The target is TsaE, a tRNA threonylcarbamoyladenosine biosynthesis protein from an unclassified member of the Acidobacteriota. The site lies mostly on β-strands near its C-terminus, with neighbouring loops and a little helix at the margins.

The target sequence is: MARSVVTPDVITTSEEETESAGERLAGSLAPGDVVLLYGDLGAGKTAFVRGLARGLGAAADDVSSPTFTIIQEYSGRAMLYHVDLYRLEPLEVDDLGLDELVSAEGIVAIEWAERWTGRPDDAIEIRIADAGEDRRHIAVSRSP

The binder is a nanobody that starts as: EVQLVESGGGLVQAGGSLRLSCVASGIGANLDFMAWYRQPPGNERDWVATIMRGTIYYADSVKGRFTVSRDNAKNTLYLQMNSLEPEDTATYYCWDMDNSIWGQGTLVTVSS

The predicted pose of the binder on its target:
């Protein structure tokens, strides 16, 4: 892809604000979209996904990272597949068959996305980092 | 794959300065989304600074004293530390967000 859409970065000051950022993004998502989440442990990736679920009209209060189950589903106006690759080595990720999941009629949100070498070129990338105190800096990148 | 190597640590008196380097190498290495962390002896790792493309964020404890810079030709991230205090004593690590890779660290000791 020769061009990407860069939205203005967002500073959030609470978990609720990070959830709101996810909720806003959900308004522009469609089945087939892949959301890749980058950030250190505790940066707010799962809170962002909770916001995505809420924006899709799913039961957002139950969203937690699927660290042990690897993949969880939340049903709203579209299916949200929530994937956490934290416990997997790259070769184990290859064995999950994520390409098939991406082909499903739903939205796929992947925590620890760097462990998946087959990441789609047109995925939406969410980078969440410390920005001092309780603040987080969220950068959103999307290919047109 | 991606590797990070920190250097430049050492012993320095309070009030002194040091410049740390983090050299990134390997396929996929870049300096766009990086961070500096530190681990004081016997304590958990603390956040120091974050690099998000063209914007750099600092922990309150280091603002005004520490400066991050980059040399893209050398694929090197720098941490300039001025007005060092004994509380800055720690092993300093750089971290690559896109690859979730830590360096091995460089020890900074600030004596009173």
């Amino acid at each position: 892809m020769a061009r990407s859409v860069v939205t203005p970065d967002v500073i959030t000051t609470s978990e609720e604000e990070t959830e709101s950022a996810g909720e806003r993004l959900a308004g522009s998502l469609a089945p087939g979209d892949v959301v890749l989440l980058y950030g250190d442990l505790g940066a707010g990736k799962t809170a962002f996904v909770r916001g995505l679920a809420r924006g899709l009209g799913a039961a957002a209060d139950d969203v937690s990272s699927p660290t042990f189950t690897i993949i969880q589903e939340y049903s709203g106006r579209a299916m949200l597949y929530h994937v956490d690759l934290y416990r997997l080595e790259p070769l184990e990720v290859d064995d999950l068959g994520l390409d098939e999941l991406v082909s499903a009629e739903g939205i796929v949100a992947i925590e620890w996305a760097e462990r998946w070498t087959g990441r789609p070129d047109d995925a939406i990338e969410i980078r969440i980092a410390d920005a001092g105190e309780d603040r987080r800096h969220i950068a959103v990148s999307r290919s047109p | 794959e991606v590797q990070l190597v920190e250097s430049g640590g050492g012993l320095v008196q309070a009030g002194g300065s040091l410049r740390l380097s983090c050299v990134a190498s390997g396929i996929g290495a870049n300096l766009d989304f990086m961070a500096w962390y530190r681990q004081p002896p016997g304590n958990e790792r603390d956040w120091v600074a974050t690099i998000m493309r063209g914007t750099i964020y600092y922990a309150d404890s280091v603002k005004g004293r520490f400066t991050v810079s980059r040399d893209n030709a050398k694929n090197t991230l720098y941490l300039q530390m001025n007005s060092l205090e004994p509380e800055d004593t720690a092993t300093y690590y750089c971290w690559d967000m896109d690859n979730s890779i830590w360096g091995q660290g460089t020890l900074v000791t600030v004596s009173s």

All the structures here are computed, and every change in binding is a prediction rather than a measurement.

In the starting model, the binder's Phe33 in CDR1 and Met97 and Asp98 in CDR3 gather around target Arg127. Also in CDR3, Trp95 lies against the target's Gly39–Asp40 loop. From CDR2, Met52 and Tyr57 meet target His137, while Arg53 pairs with target Asp9. Each candidate is made from the best design so far, which I call the parent.

With D98E, in CDR3, predicted affinity goes down. Glutamate keeps both the packing and the salt bridge that aspartate makes with target Arg127, but the binder's neighbouring Met97 loses contact with target Tyr38. The charge is unchanged, so the cost may come from fitting an extra methylene into the same ion pair and nudging the loop. Asp98 stays.

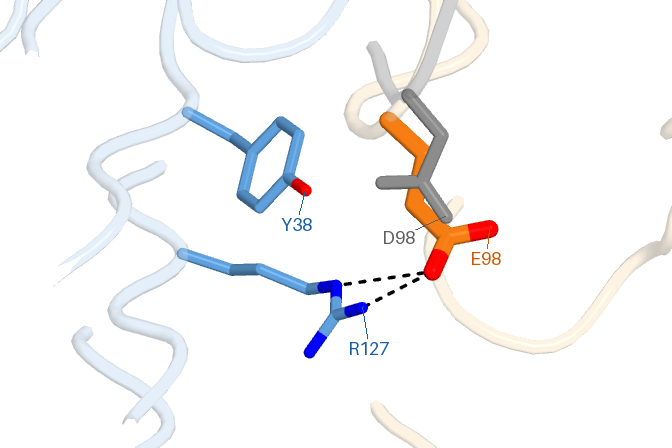
D98E beside target Tyr38 and Arg127, with the old side chain in gray, the new one in orange and target residues in blue. Only one of the repeated predictions is pictured each time, with dashes for its possible hydrogen bonds; some don't hold up in repeat predictions, and the text doesn't count them.

F33Y/T50H, which changes CDR1 and CDR2 together, gives a binder predicted to be tighter than the parent. Tyr33 rests on target Arg127 just as phenylalanine does. Thr50 only grazes target Ala129 and Asp130, whereas His50 packs against Ala129, Ala131 and His137 and hydrogen-bonds to His137 and the Asp130 backbone. Elsewhere, binder Trp47 gains a hydrogen bond to that same backbone, Thr55 reaches target His137, and Asp60 forms a salt bridge with target Arg135. The visible change centres on position 50, but this pair alone cannot apportion the credit. It becomes the parent.

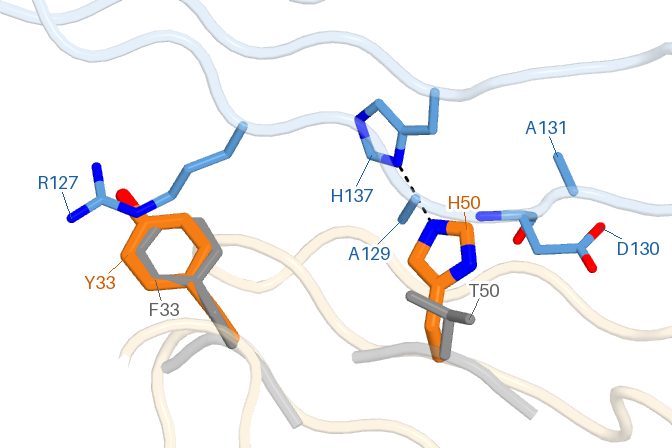
F33Y/T50H with target Arg127, Ala129, Asp130, Ala131 and His137.

The modelled complex with the binder bearing H50G is likely tighter than with this new parent. Glycine makes no lasting contact with the target, so all of the histidine's interactions go, as do the Trp47 hydrogen bond and some packing by binder Thr55 and Tyr57. In exchange, framework Tyr37 hydrogen-bonds to target Asp40, Arg53 packs against target Asp9, and Tyr57 meets target Ala131. My reading is that removing the side chain lets the surrounding residues settle better, and that this is worth more than the histidine's own bonds. The parent now carries Tyr33 and Gly50.

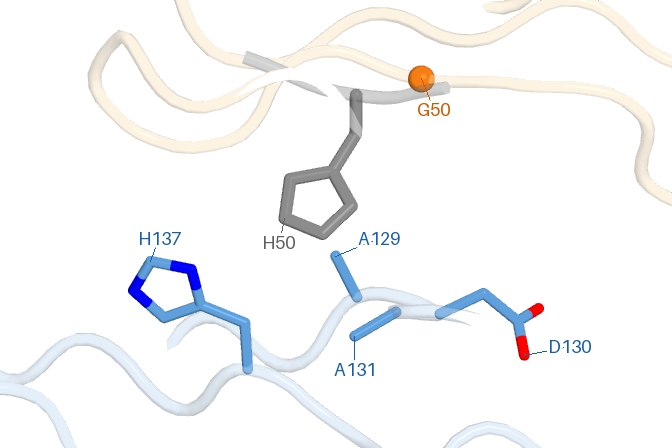
H50G with target Ala129, Asp130, Ala131 and His137.

Predicted affinity for Y33A/W95T falls sharply. In the parent, Tyr33 covers target Arg127 and Trp95 covers target Gly39 and Asp40. Neither small replacement holds a contact, and the nanobody adopts a different pose. Aromatic rings suit both surfaces, since an arginine and the backbone around a glycine each offer something flat to lie on. Two rings go at once, however, so their costs cannot be separated. The parent is kept.

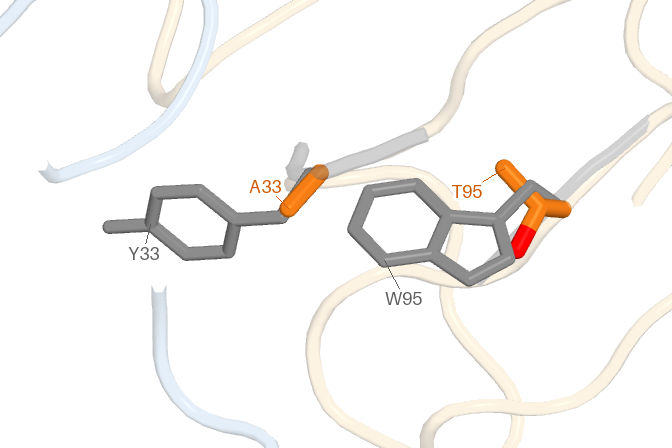
Y33A/W95T, with the old binder laid onto the new pose and no target residue near enough to draw.

The M97H candidate is expected to bind far more loosely than the parent. This CDR3 methionine lies among target Tyr38, Gly39, Arg127 and Ala129. Histidine keeps the first three, loses Ala129 and adds a hydrogen bond to the backbone of target Ile128, while binder Tyr57 picks up target Ile11. Those contacts hardly suggest so large a loss. Perhaps a rigid, polar ring fits poorly where a flexible, nonpolar chain can adapt, and the hydrogen bond does not repay the cost of burying it. Met97 stays.

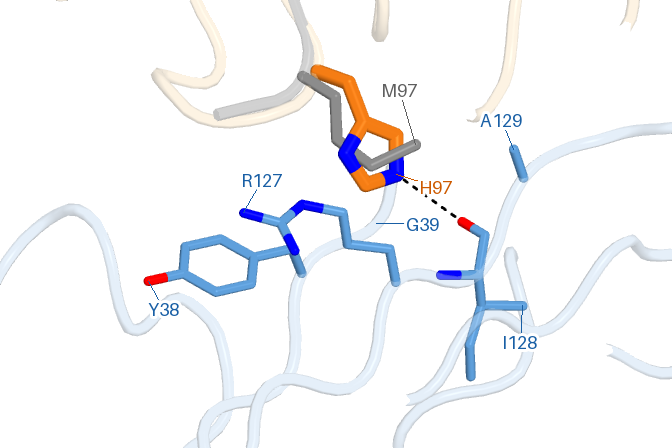
M97H with target Tyr38, Gly39, Arg127, Ile128 and Ala129.

With W95H/D98F, both in CDR3, the complex is predicted to be much looser than the parent's. The model cannot place this binder reliably, so there are no new contacts to interpret. The mutations shrink the ring that lies on target Gly39 and Asp40 and remove the charge that pairs with target Arg127. Either could be costly, and neither is carried forward.

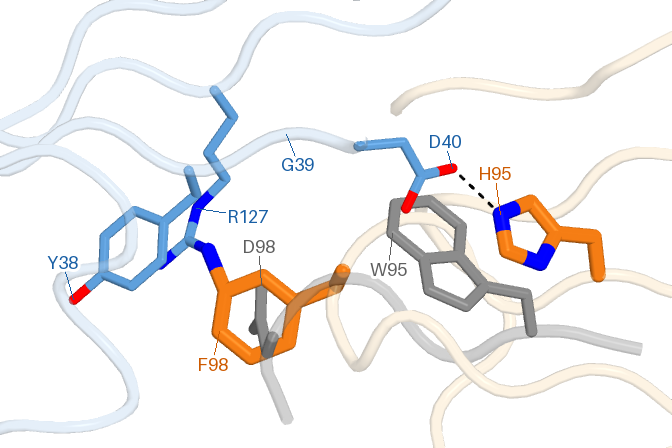
W95H/D98F with target Tyr38, Gly39, Asp40 and Arg127.

Predicted affinity for Y57F, in CDR2, stays about the same. Tyrosine packs against target Ala131 and His137 and hydrogen-bonds to the latter. Phenylalanine gives up that bond, keeps the packing and adds target Ile11. Nearby, binder Met52 gains target Ile138 and Thr55 gains target His137, while Arg53 loses its packing on target Asp9. The hydroxyl seems dispensable, or else these small adjustments offset its loss. With no clear gain, the parent keeps Tyr57.

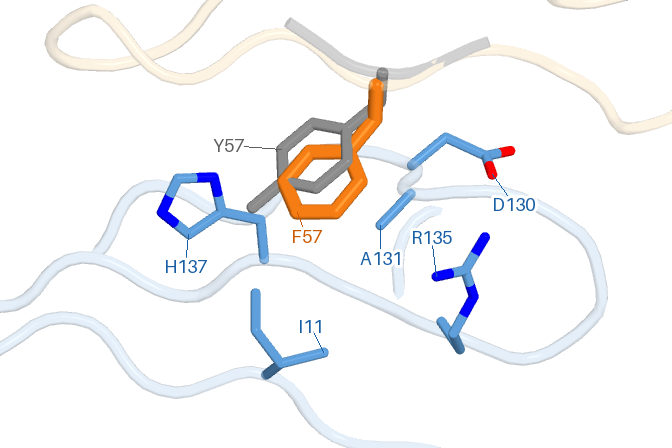
Y57F with target Ile11, Asp130, Ala131, Arg135 and His137.

M52T/W95N gives a binder computed to be far looser than the parent. Met52 stretches from CDR2 across target Arg127, Ala129, His137 and Ala139, whereas the shorter threonine reaches only Ala129 and His137. In CDR3, Asn95 has no steady hold on the loop that tryptophan covers. Thinner packing at both patches is a plausible cause, though the share of each is unknown, and the pair is dropped.

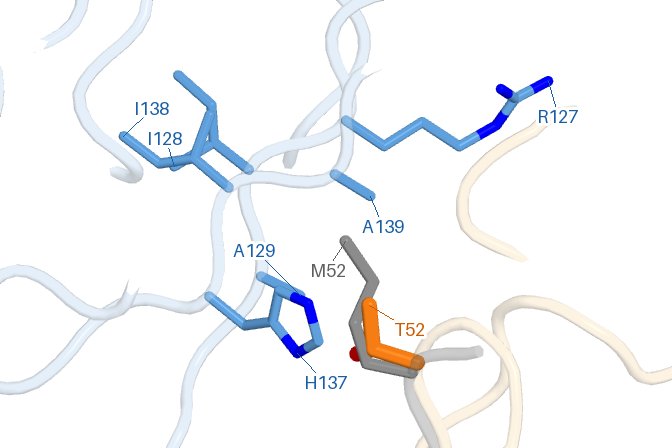
M52T with target Arg127, Ile128, Ala129, His137, Ile138 and Ala139.

The complex bearing Y57L/W95K is predicted to be much weaker than the parent's, and no dependable pose emerges. Leucine removes the ring beside target Ala131 and His137, and lysine replaces the broad indole over target Gly39 and Asp40. One might expect a lysine to profit from that aspartate, but nothing here suggests that charge can stand in for the packing. The parent stands.

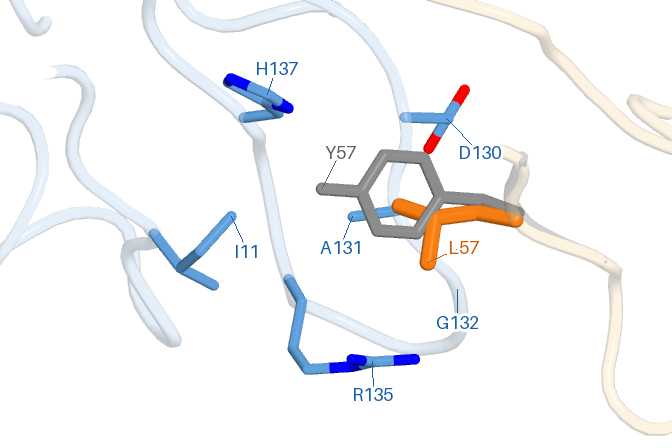
Y57L, laid onto the earlier design's pose, with target residues including Ile11, Ala131 and His137.

For Y33F/Y58F, predicted affinity is essentially unchanged. Phe33 lies on target Arg127 as the tyrosine does, and CDR2 position 58 only brushes target Gly132 with either ring. Neither hydroxyl appears to matter much, which suggests that the earlier gain from F33Y/T50H owes more to position 50. Both tyrosines are retained.

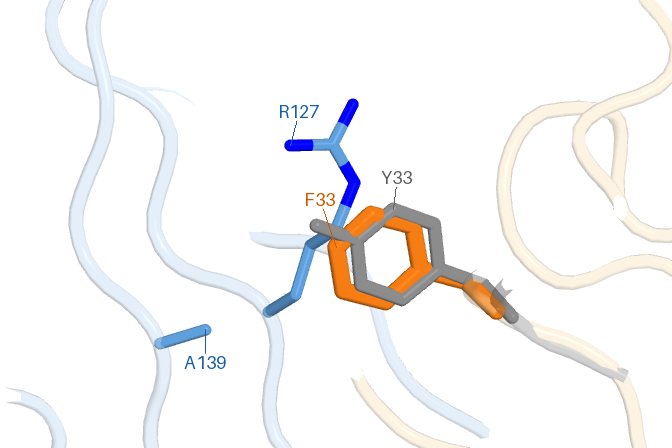
Y33F with target Arg127 and Ala139.

The Y58W candidate is expected to bind on a par with the parent. Tryptophan, for all its extra size, makes the same glancing contact with target Gly132. Position 58 seems to sit at the rim of the interface, where a larger ring finds nothing more to cover. The parent is unchanged.

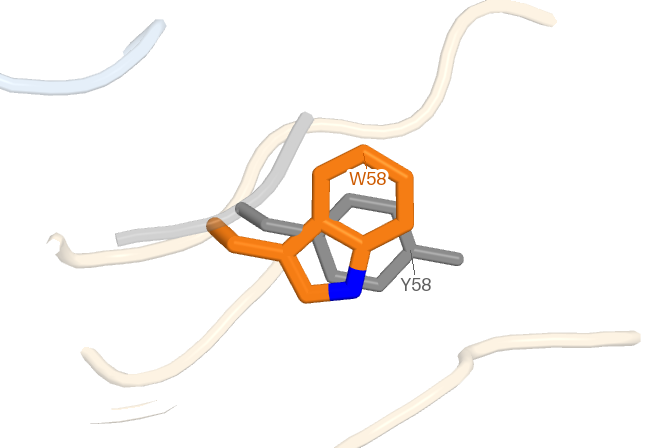
Y58W, with no target residue near enough to draw.

With R53Y, in CDR2, the modelled complex is far looser than the parent's. Arginine both packs against target Asp9 and forms a salt bridge with it, and the tyrosine variant cannot be placed with confidence. Because this is a single mutation, the loss belongs to position 53. The likeliest reason is that the ion pair helps anchor CDR2 and a neutral ring cannot replace it. Arg53 stays.

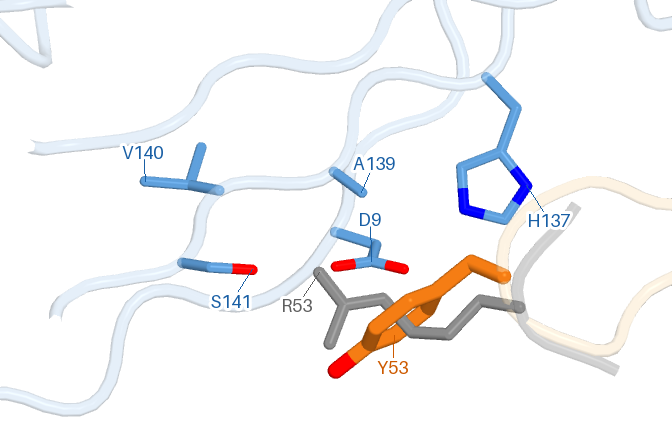
R53Y, laid onto the earlier design's pose, with target Asp9, His137, Ala139, Val140 and Ser141.

Predicted affinity for M52L goes down. Leucine keeps target Ala129, His137 and Ala139 but trades Arg127 for Asp9. The effects spread: binder Trp47 and Arg53 gain hydrogen bonds to the target backbone at Asp130 and Thr7, respectively, and Asp60 pairs with target Arg135. Meanwhile, the contacts that binder Tyr37, Arg53 and Tyr57 acquired with H50G all disappear. The branched side chain may disturb the seating that the longer, unbranched methionine allows. Met52 is kept.

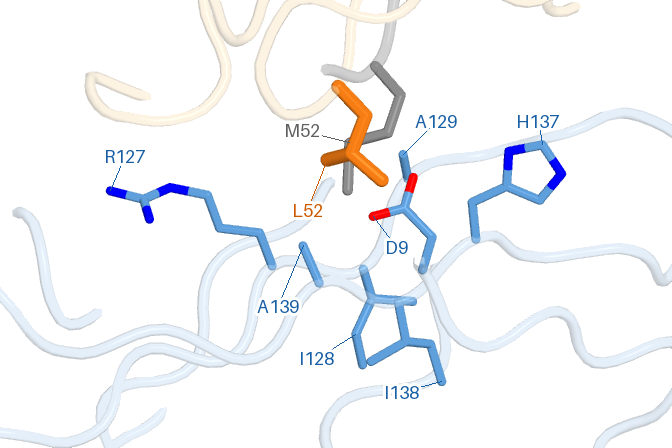
M52L with target residues including Asp9, Arg127, Ala129, His137 and Ala139.

Y57M yields a binder predicted to be looser than the parent. Methionine loses the hydrogen bond to target His137 and touches target Ile11, Ala131 and His137, just as phenylalanine does. Binder Met52, Thr55 and Asp60 gain contacts, while Tyr37 loses its hydrogen bond to target Asp40. Since phenylalanine is tolerated with the same partners, the flat ring probably matters more than the hydroxyl. Tyr57 stays.

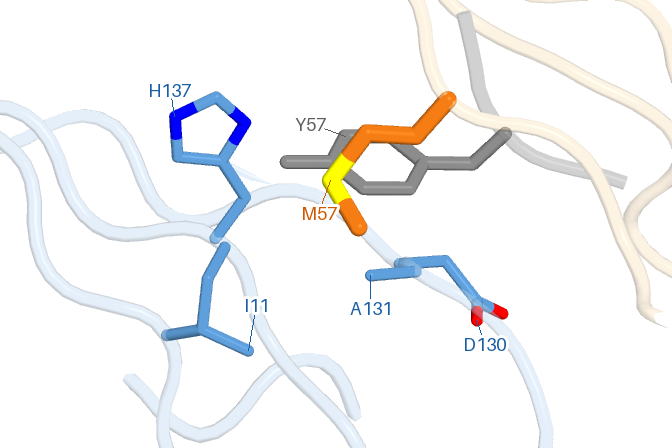
Y57M with target Ile11, Asp130, Ala131 and His137.

The complex formed with Y57R/D98P is expected to be far looser than the parent's, and its pose is too uncertain to read. Arginine replaces the ring on target Ala131 and His137 with a positive charge, in a region that already holds target Arg135. Proline removes the salt bridge to target Arg127 and constrains the CDR3 backbone. Any of these could contribute, and neither mutation is kept.

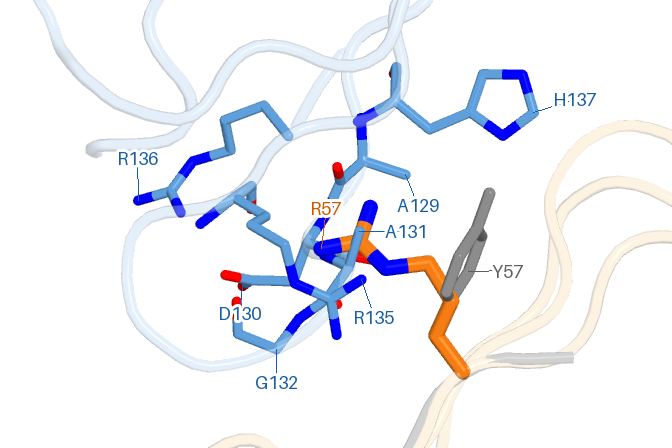
Y57R, laid onto the earlier design's pose, with target residues including Asp130, Ala131, Arg135 and His137.

The best design is therefore the one produced by H50G, which differs from the start by F33Y/T50G. Its predicted binding is far better than that of the starting nanobody, and its interface is modelled with confidence.

Its sequence is: EVQLVESGGGLVQAGGSLRLSCVASGIGANLDYMAWYRQPPGNERDWVAGIMRGTIYYADSVKGRFTVSRDNAKNTLYLQMNSLEPEDTATYYCWDMDNSIWGQGTLVTVSS

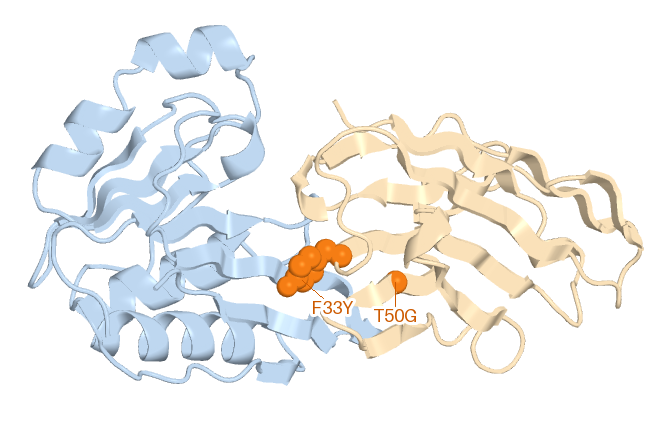
The whole final complex, with the target in pale blue, the binder in pale orange and the side chains that differ from the start as orange spheres.

The predictions favor a binder that lays nonpolar side chains across the target's strands and holds them there with two salt bridges. Arg53 supplies the positive charge for target Asp9, and Asp98 the negative charge for target Arg127, where the shorter acid does better. Flexible methionines at binder positions 52 and 97 share target Arg127 and Ala129. Position 57 favors an aromatic ring against target Ala131 and His137, and either tyrosine or phenylalanine serves there, as at position 33. Trp95 looks worth keeping over the target's Gly39–Asp40 loop: every candidate lacking it fares far worse, although each also carries a second mutation. Glycine is the best of the residues tried at position 50, while position 58 accepts any of the rings tried.

The changes to avoid, by these predictions, are removing either salt bridge, lengthening Asp98, putting a polar ring at 97 or a branched chain at 52, and stripping the aromatic rings that lie on the target. An added hydrogen bond is a poor guide on its own here, since the modelled binding seems to depend more on how the whole face of the nanobody settles onto the site.